Substitutions in a nanobody designed against a TPM domain-containing protein

The target is a TPM domain-containing protein from Flavobacteriaceae, and the sequence used may be one domain of it.

Target sequence: MKTDKIILGFLLLFLVSLENFSQNDSIKKQIIEIINFKNKNFPFPIGYVNDYEQIFTKEQNEKLEKLISDYEKSTTNEIAIVTISSIEPYDNINDFATDLSNDWGVGKSKKDNGLVIIISKNLRLIRISTGNNTEKILTDEICKKIIDNTMIPEFRKGEFYTGIKKGLNKLISKWK

Starting nanobody (VHH): EVQLVESGGGLVQAGGSLRLSCVASGINLQFAEIAWYRQPPGNERDWVATIFSDDIEYADSVKGRFTVSRDNAKNTLYLQMNSLEPEDTATYYCWDDSNEIWGQGTLVTVSS

Predicted complex (target, then binder):
């Protein structure tokens, strides 16, 4: 629902502000629990990079956050990255990614210019979910080629940060 | 269209310094993966350095002597080359990985 997308986008910005201005972990924990209850089985977004599998170092996470934030400021295009160990109760990553992207409301509501990269190292799964206007530019065929030819080869070597960086570079280059 | 234009090459004595520039148009270097390569006379192109966002990587042969930087306002990539050696003599190119575009190159000659 459109209202839920706006609320989720505001809550994402609110949580980033809490991490920058507040060190009260008890309040942050309470807010996270309320949002998780509303979102059912989806984790709460904690930033542009949501590394629940802890695949990235702190430095790598900060560099990805900066790249994605700067890209949004320059273009308005919104990118989120999610690493997660389980997609239960879903039995396929495509449905999970679609519902997560809708639940999180990635992209400007009137531009539909969102993109979510979902990775499970544990399940050996990857999906790119695009907003309606994003998919007109970054088509399923383009995203599949980038996954298969750019990202997966690095992931097979254990180079997840490198794979994500190269994938982002290709996506951004084609996002015209 | 994407264009990369290198400049700043020239003749320099061993131990000297040069700064090369790569001016880009048609892409925003802030969000691009760009590399410096060099081609010694009669040889193939060798990788020198790569920058993407805030990540910079260098070939072992130039670490500590060469520094890459980027000026986003000018959409320009720099290669600062210090402690130059005759073996650094080459035509230097910048390369845009995503569009697979080379610049025209700039010649650096290091004399002993």

The site is largely helical, spanning target K63 to S74 and Y161 to S173, with K176 in a loop. It is rich in lysines but also offers nonpolar surface at L67, Y71 and I172. Nanobody residues are numbered sequentially, not by an antibody scheme. All structures and binding outcomes here come from computation, and none has been measured.

Every substitution is in the nanobody. Each trial is built on and compared with the baseline, the best design up to that point.

Trial 1. Against the target, the D55N/S98T variant is predicted to perform far worse than the baseline. D55, in CDR2, forms salt bridges with target K63 and K165 and a hydrogen bond with Y161, whereas neutral N55 only rests against K63. In CDR3, T98 keeps serine's hydrogen bond to target N169 and adds contact with K170. The pose shifts, and nanobody D97 loses its salt bridge to target K170. Removing a negative charge between lysines is the likelier cause, though neither substitution is tested alone.

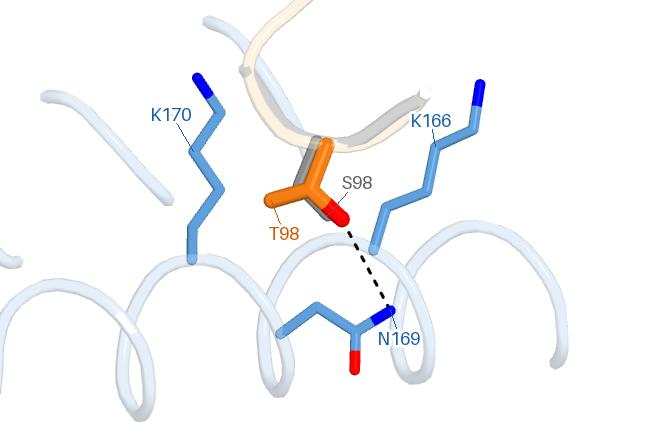
S98T near target K166, N169 and K170, with the old binder laid onto the new pose, the old side chain gray, the new one orange and target residues blue. Only one of the repeated predictions is pictured each time, with dashes for its possible hydrogen bonds; the text goes by what most predictions agree on, which may be fewer bonds.

Trial 2. F52H with D55E probably makes a much worse binder, according to the prediction. In CDR2, F52 lies against target L67, K165 and N169, and the more polar histidine no longer reaches L67. E55 retains the salt bridges and hydrogen bond of aspartate but stops packing on target K165. Keeping the charge at 55 is therefore not enough, perhaps because the nonpolar contact at 52 also matters.

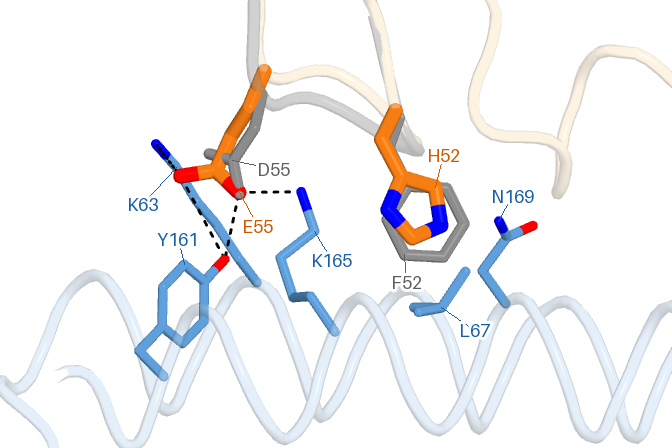
D55E and F52H with target K63, L67, Y161, K165 and N169.

Trial 3. Applied to this binder, F31R, F52D and S53D are predicted to be highly detrimental to binding. In the baseline, F31 of CDR1 covers target L67, D70, Y71, S74 and I172, while F52 and S53 also touch L67. The variant cannot be placed reliably, so its contacts are unknown. Charged groups plausibly suit this partly nonpolar patch poorly.

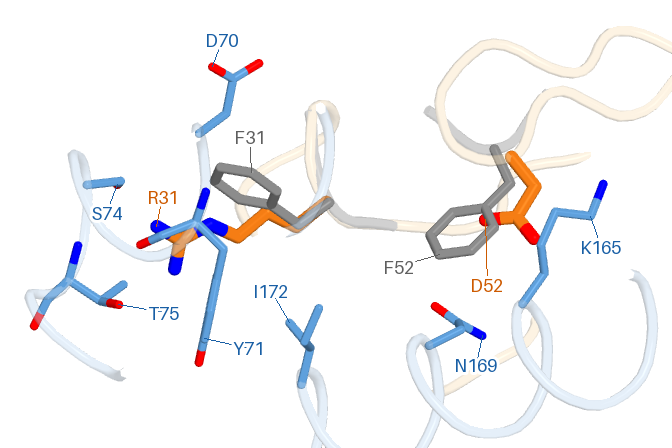
F31R and F52D, laid onto the earlier design's pose, near target D70, Y71, K165 and N169.

Trial 4. Once F31S and A32S are made, the modelled interaction is severely undermined. No dependable binding geometry emerges. A32 only grazes target N169, so the likelier cost lies at 31, where a small serine cannot cover the surface the phenyl ring occupies.

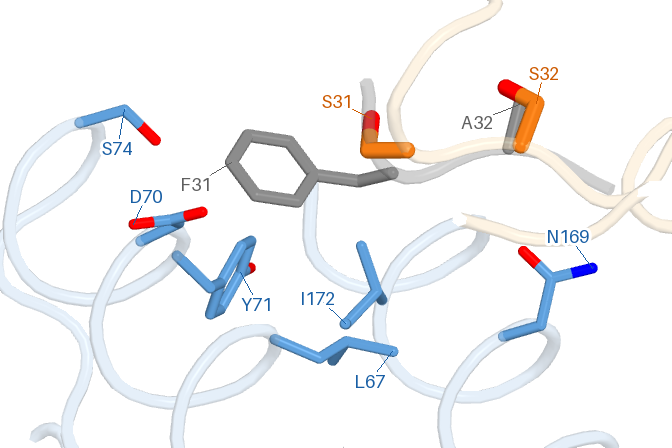
F31S and A32S beside target L67, D70, Y71, S74, N169 and I172.

Trial 5. The S53V/D55W variant is expected to perform far worse than the baseline. V53 touches target L67, as serine does. W55 still lies against target K63, Y161 and K165, but without the salt bridges or hydrogen bond, which suggests that bulk cannot replace a carboxylate here.

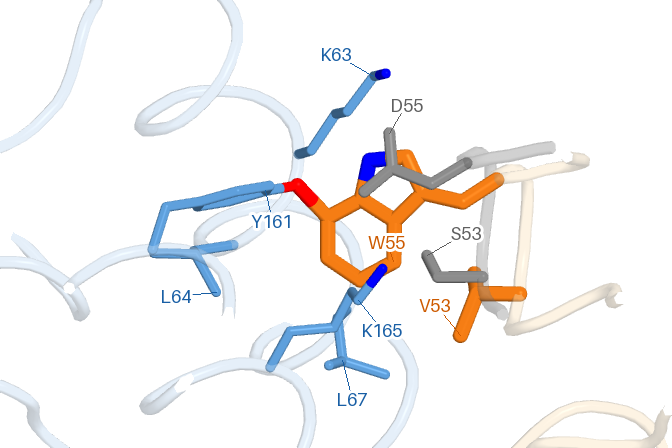
D55W and S53V with target K63, L67, Y161 and K165.

Trial 6. Combining F31I, D54N and N99R is predicted to give a much poorer binder. Its placement on the target is uncertain. Isoleucine is nonpolar but lacks the flat ring of F31, and asparagine removes the charge that pairs D54 with target K66. Arginine replaces N99, a CDR3 residue that skims target S173, bringing positive charge toward a lysine-rich surface. Any of these could contribute.

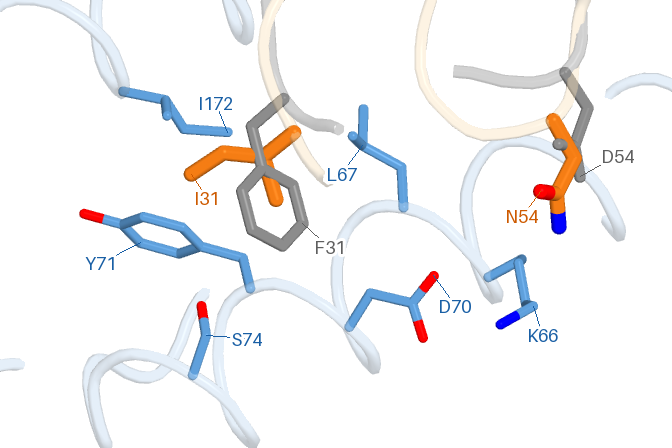
F31I and D54N near target K66, L67, D70, Y71 and I172.

Trial 7. Applied together, N28T, D54G and S98A are predicted to benefit binding. T28, in CDR1, gives up a faint contact with target S74, and G54 loses the salt bridge to K66. A98 exchanges a hydrogen bond to target N169 for packing against N169 and K170. Nanobody Q30 gains a hydrogen bond to target D70, while D97 loses its salt bridge to K170. These lost polar contacts appear dispensable, and glycine may let CDR2 settle more comfortably. All three substitutions enter the baseline.

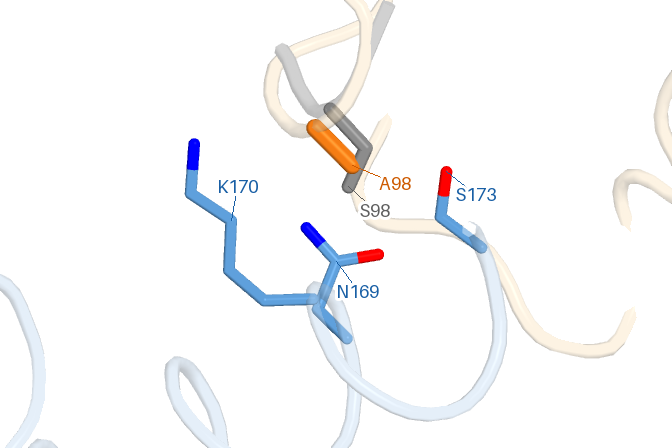
S98A beside target N169, K170 and S173.

Trial 8. With L29F, G54D and A98F in place, the computed interaction is greatly weakened. The model finds no convincing pose. L29, in CDR1, has no stable target contact, and G54D restores the starting residue. A98 already sits against target N169 and K170, so phenylalanine may be too large there.

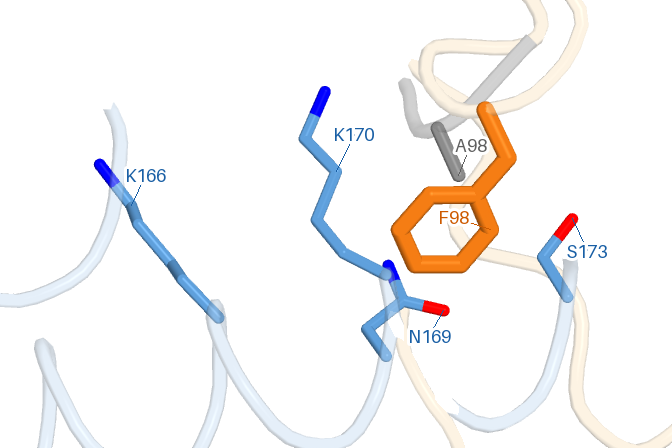
A98F with target K166, N169, K170 and S173.

Trial 9. The F31H/F52Y/D97E variant is predicted to fare far worse than the baseline. It too lacks a reliable pose. Both phenylalanine positions stay aromatic but become more polar, and glutamate lengthens an acid lying loosely near target K166, N169 and K170. Aromatic character alone may not suffice at 31 and 52.

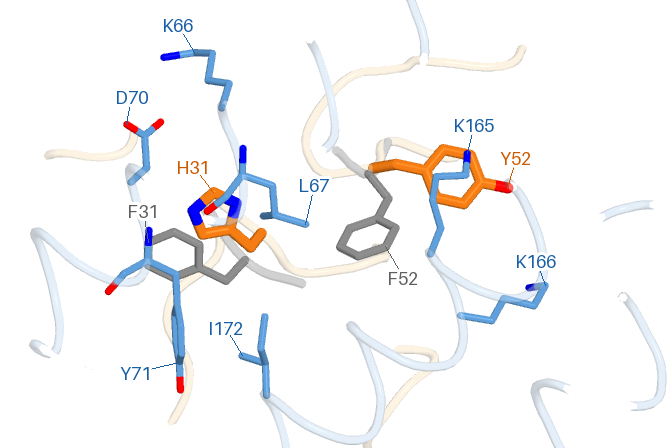
F31H and F52Y, laid onto the earlier design's pose, near target L67, D70, Y71 and K165.

Trial 10. F52D, D55H and A98S together yield what is expected to be a much worse binder. The variant's contacts cannot be assigned with confidence. It lacks the ring that meets target L67 and the acid at 55 that pairs with K63 and K165, and serine returns at 98. An aspartate at 52 apparently does not compensate.

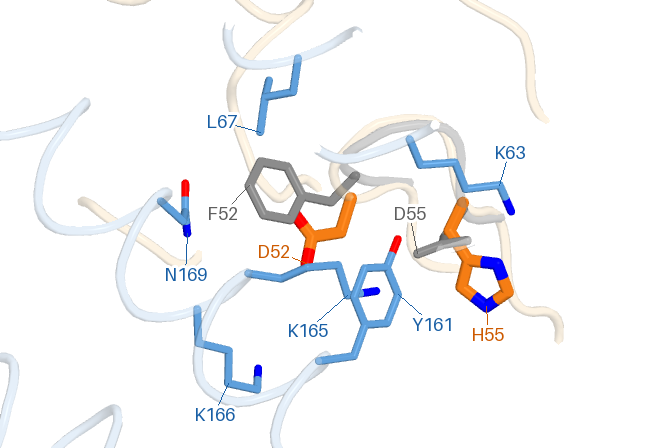
F52D and D55H, laid onto the earlier design's pose, near target K63, L67, Y161 and K165.

Trial 11. In this binder, L29V and I34V are predicted to improve binding. Neither CDR1 position contacts the target consistently, before or after, and nanobody Q30 loses its hydrogen bond to target D70. The contacts do not explain the gain, although smaller side chains might adjust how the loop sits. Both valines are carried forward.

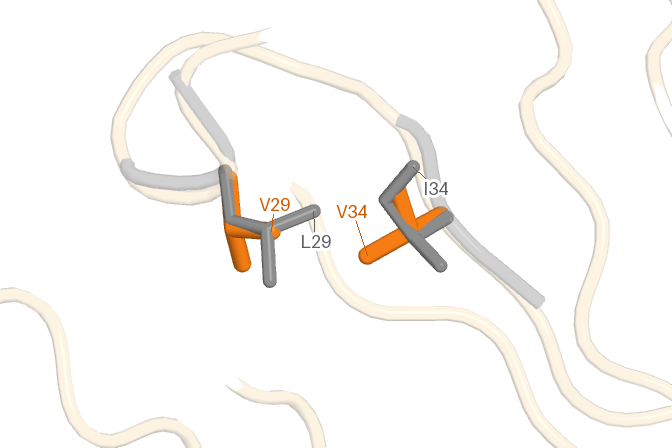
L29V and I34V, with no target residue close enough to be drawn.

Trial 12. Once G54S, D97N and A98S are introduced, the predicted interaction weakens sharply. S54 packs on target K63, and N97 retains only a faint contact with K170. S98 hydrogen-bonds to target N169 but loses alanine's packing. Elsewhere, nanobody E33 loses its salt bridge to target K166, and hydrogen bonds disappear from nanobody S53 to the target K63 backbone and from nanobody N99 to target S173. Removing an acid near lysines may contribute to this wider loosening.

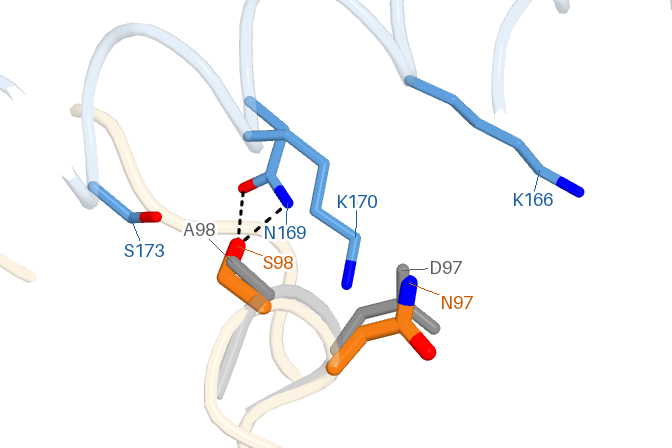
A98S and D97N with target K166, N169, K170 and S173.

Trial 13. Against the target, S53F with A98S is computed to perform far worse than the baseline. F53 trades the hydrogen bond to the target K63 backbone for packing on L67, and S98 stops packing on target K170. Nanobody F31 gains contact with L67, but F52 loses it, and E33 no longer packs on target N169. The new ring may displace its neighbour F52.

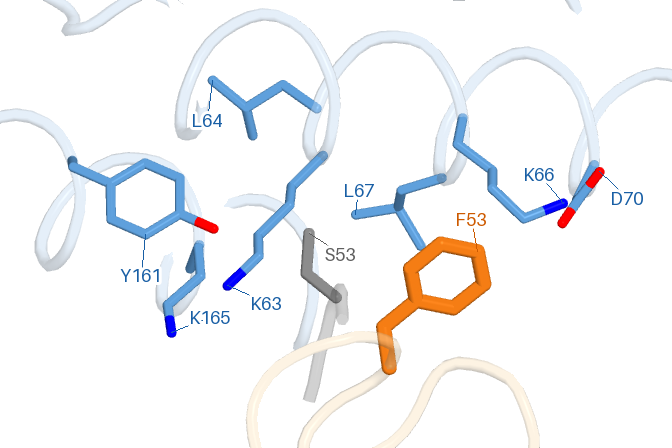
S53F among target K63, L64, L67, Y161 and K165.

Trial 14. A32S with S53G is predicted to make a better binder. S32 grazes target N169, as alanine does. G53 gives up the hydrogen bond to the target K63 backbone and only brushes L67. No new contact accounts for the gain, though adjacent glycines may ease the CDR2 turn. Tolerance of S32 here also points to F31S as the problem in trial 4. Both substitutions join the baseline.

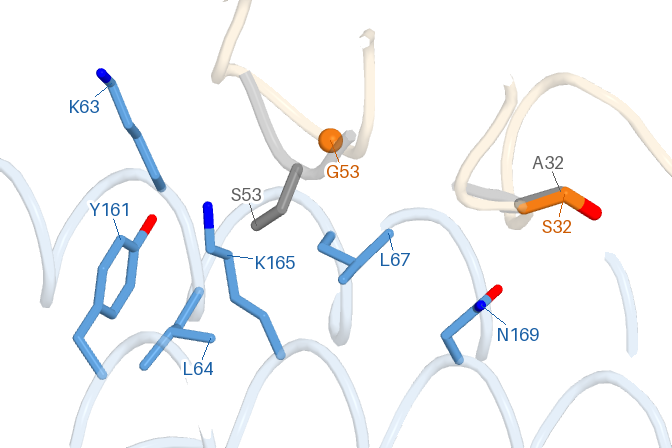
S53G and A32S near target K63, L67, K165 and N169.

Trial 15. Applied to this baseline, F52E and G54S are predicted to be strongly detrimental. E52 forms a salt bridge with target K165 but loses the packing on L67 and N169, while S54, like glycine, scarcely meets K63. Nanobody F31 gains contact with target L67 and I172, but E33 loses its hold on N169 and D55 stops packing on Y161. An extra charge pair seems a poor exchange for the ring.

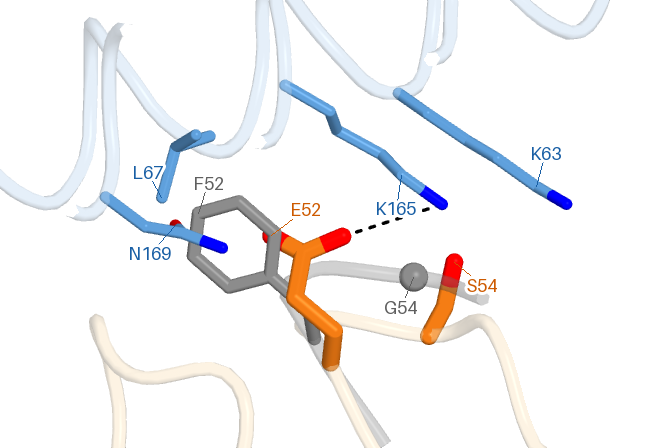
F52E and G54S with target K63, L67, K165 and N169.

The best design is that of trial 14, carrying N28T, L29V, A32S, I34V, S53G, D54G and S98A. It has a confidently modelled interface and is predicted to bind far better than the starting nanobody.

Final sequence: EVQLVESGGGLVQAGGSLRLSCVASGITVQFSEVAWYRQPPGNERDWVATIFGGDIEYADSVKGRFTVSRDNAKNTLYLQMNSLEPEDTATYYCWDDANEIWGQGTLVTVSS

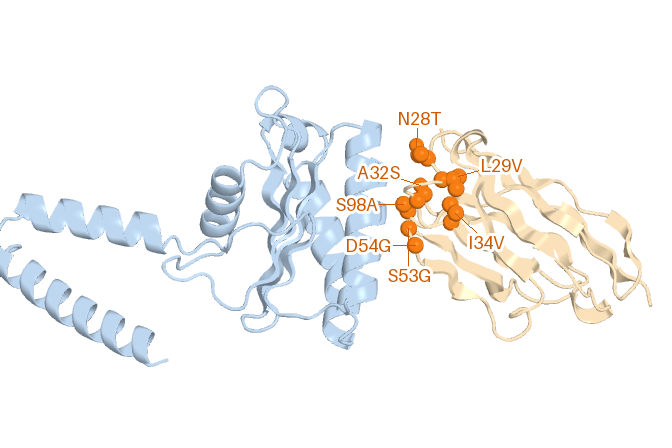
The final complex, with the target pale blue, the binder pale orange and side chains that differ from the start as orange spheres.

Because substitutions were always combined, preferences at single positions are inferences. The predictions favor phenylalanine at nanobody 31, against target D70, Y71 and S74, and at 52, against L67, K165 and N169. They also favor acids facing the lysines: nanobody D55 pairs with target K63 and K165 and hydrogen-bonds to Y161, while nanobody E33 and D97 pair with K166. At the edges, hydrogen bonds link the nanobody G26 backbone to target K176 and nanobody N99 to target S173.

Around these anchors, the predictions favor small residues: glycine at 53 and 54, and alanine at 98 against target N169 and K170. They argue against replacing either phenylalanine, neutralizing D55, or adding bulk at 53 or 98, even where the change offers a new contact.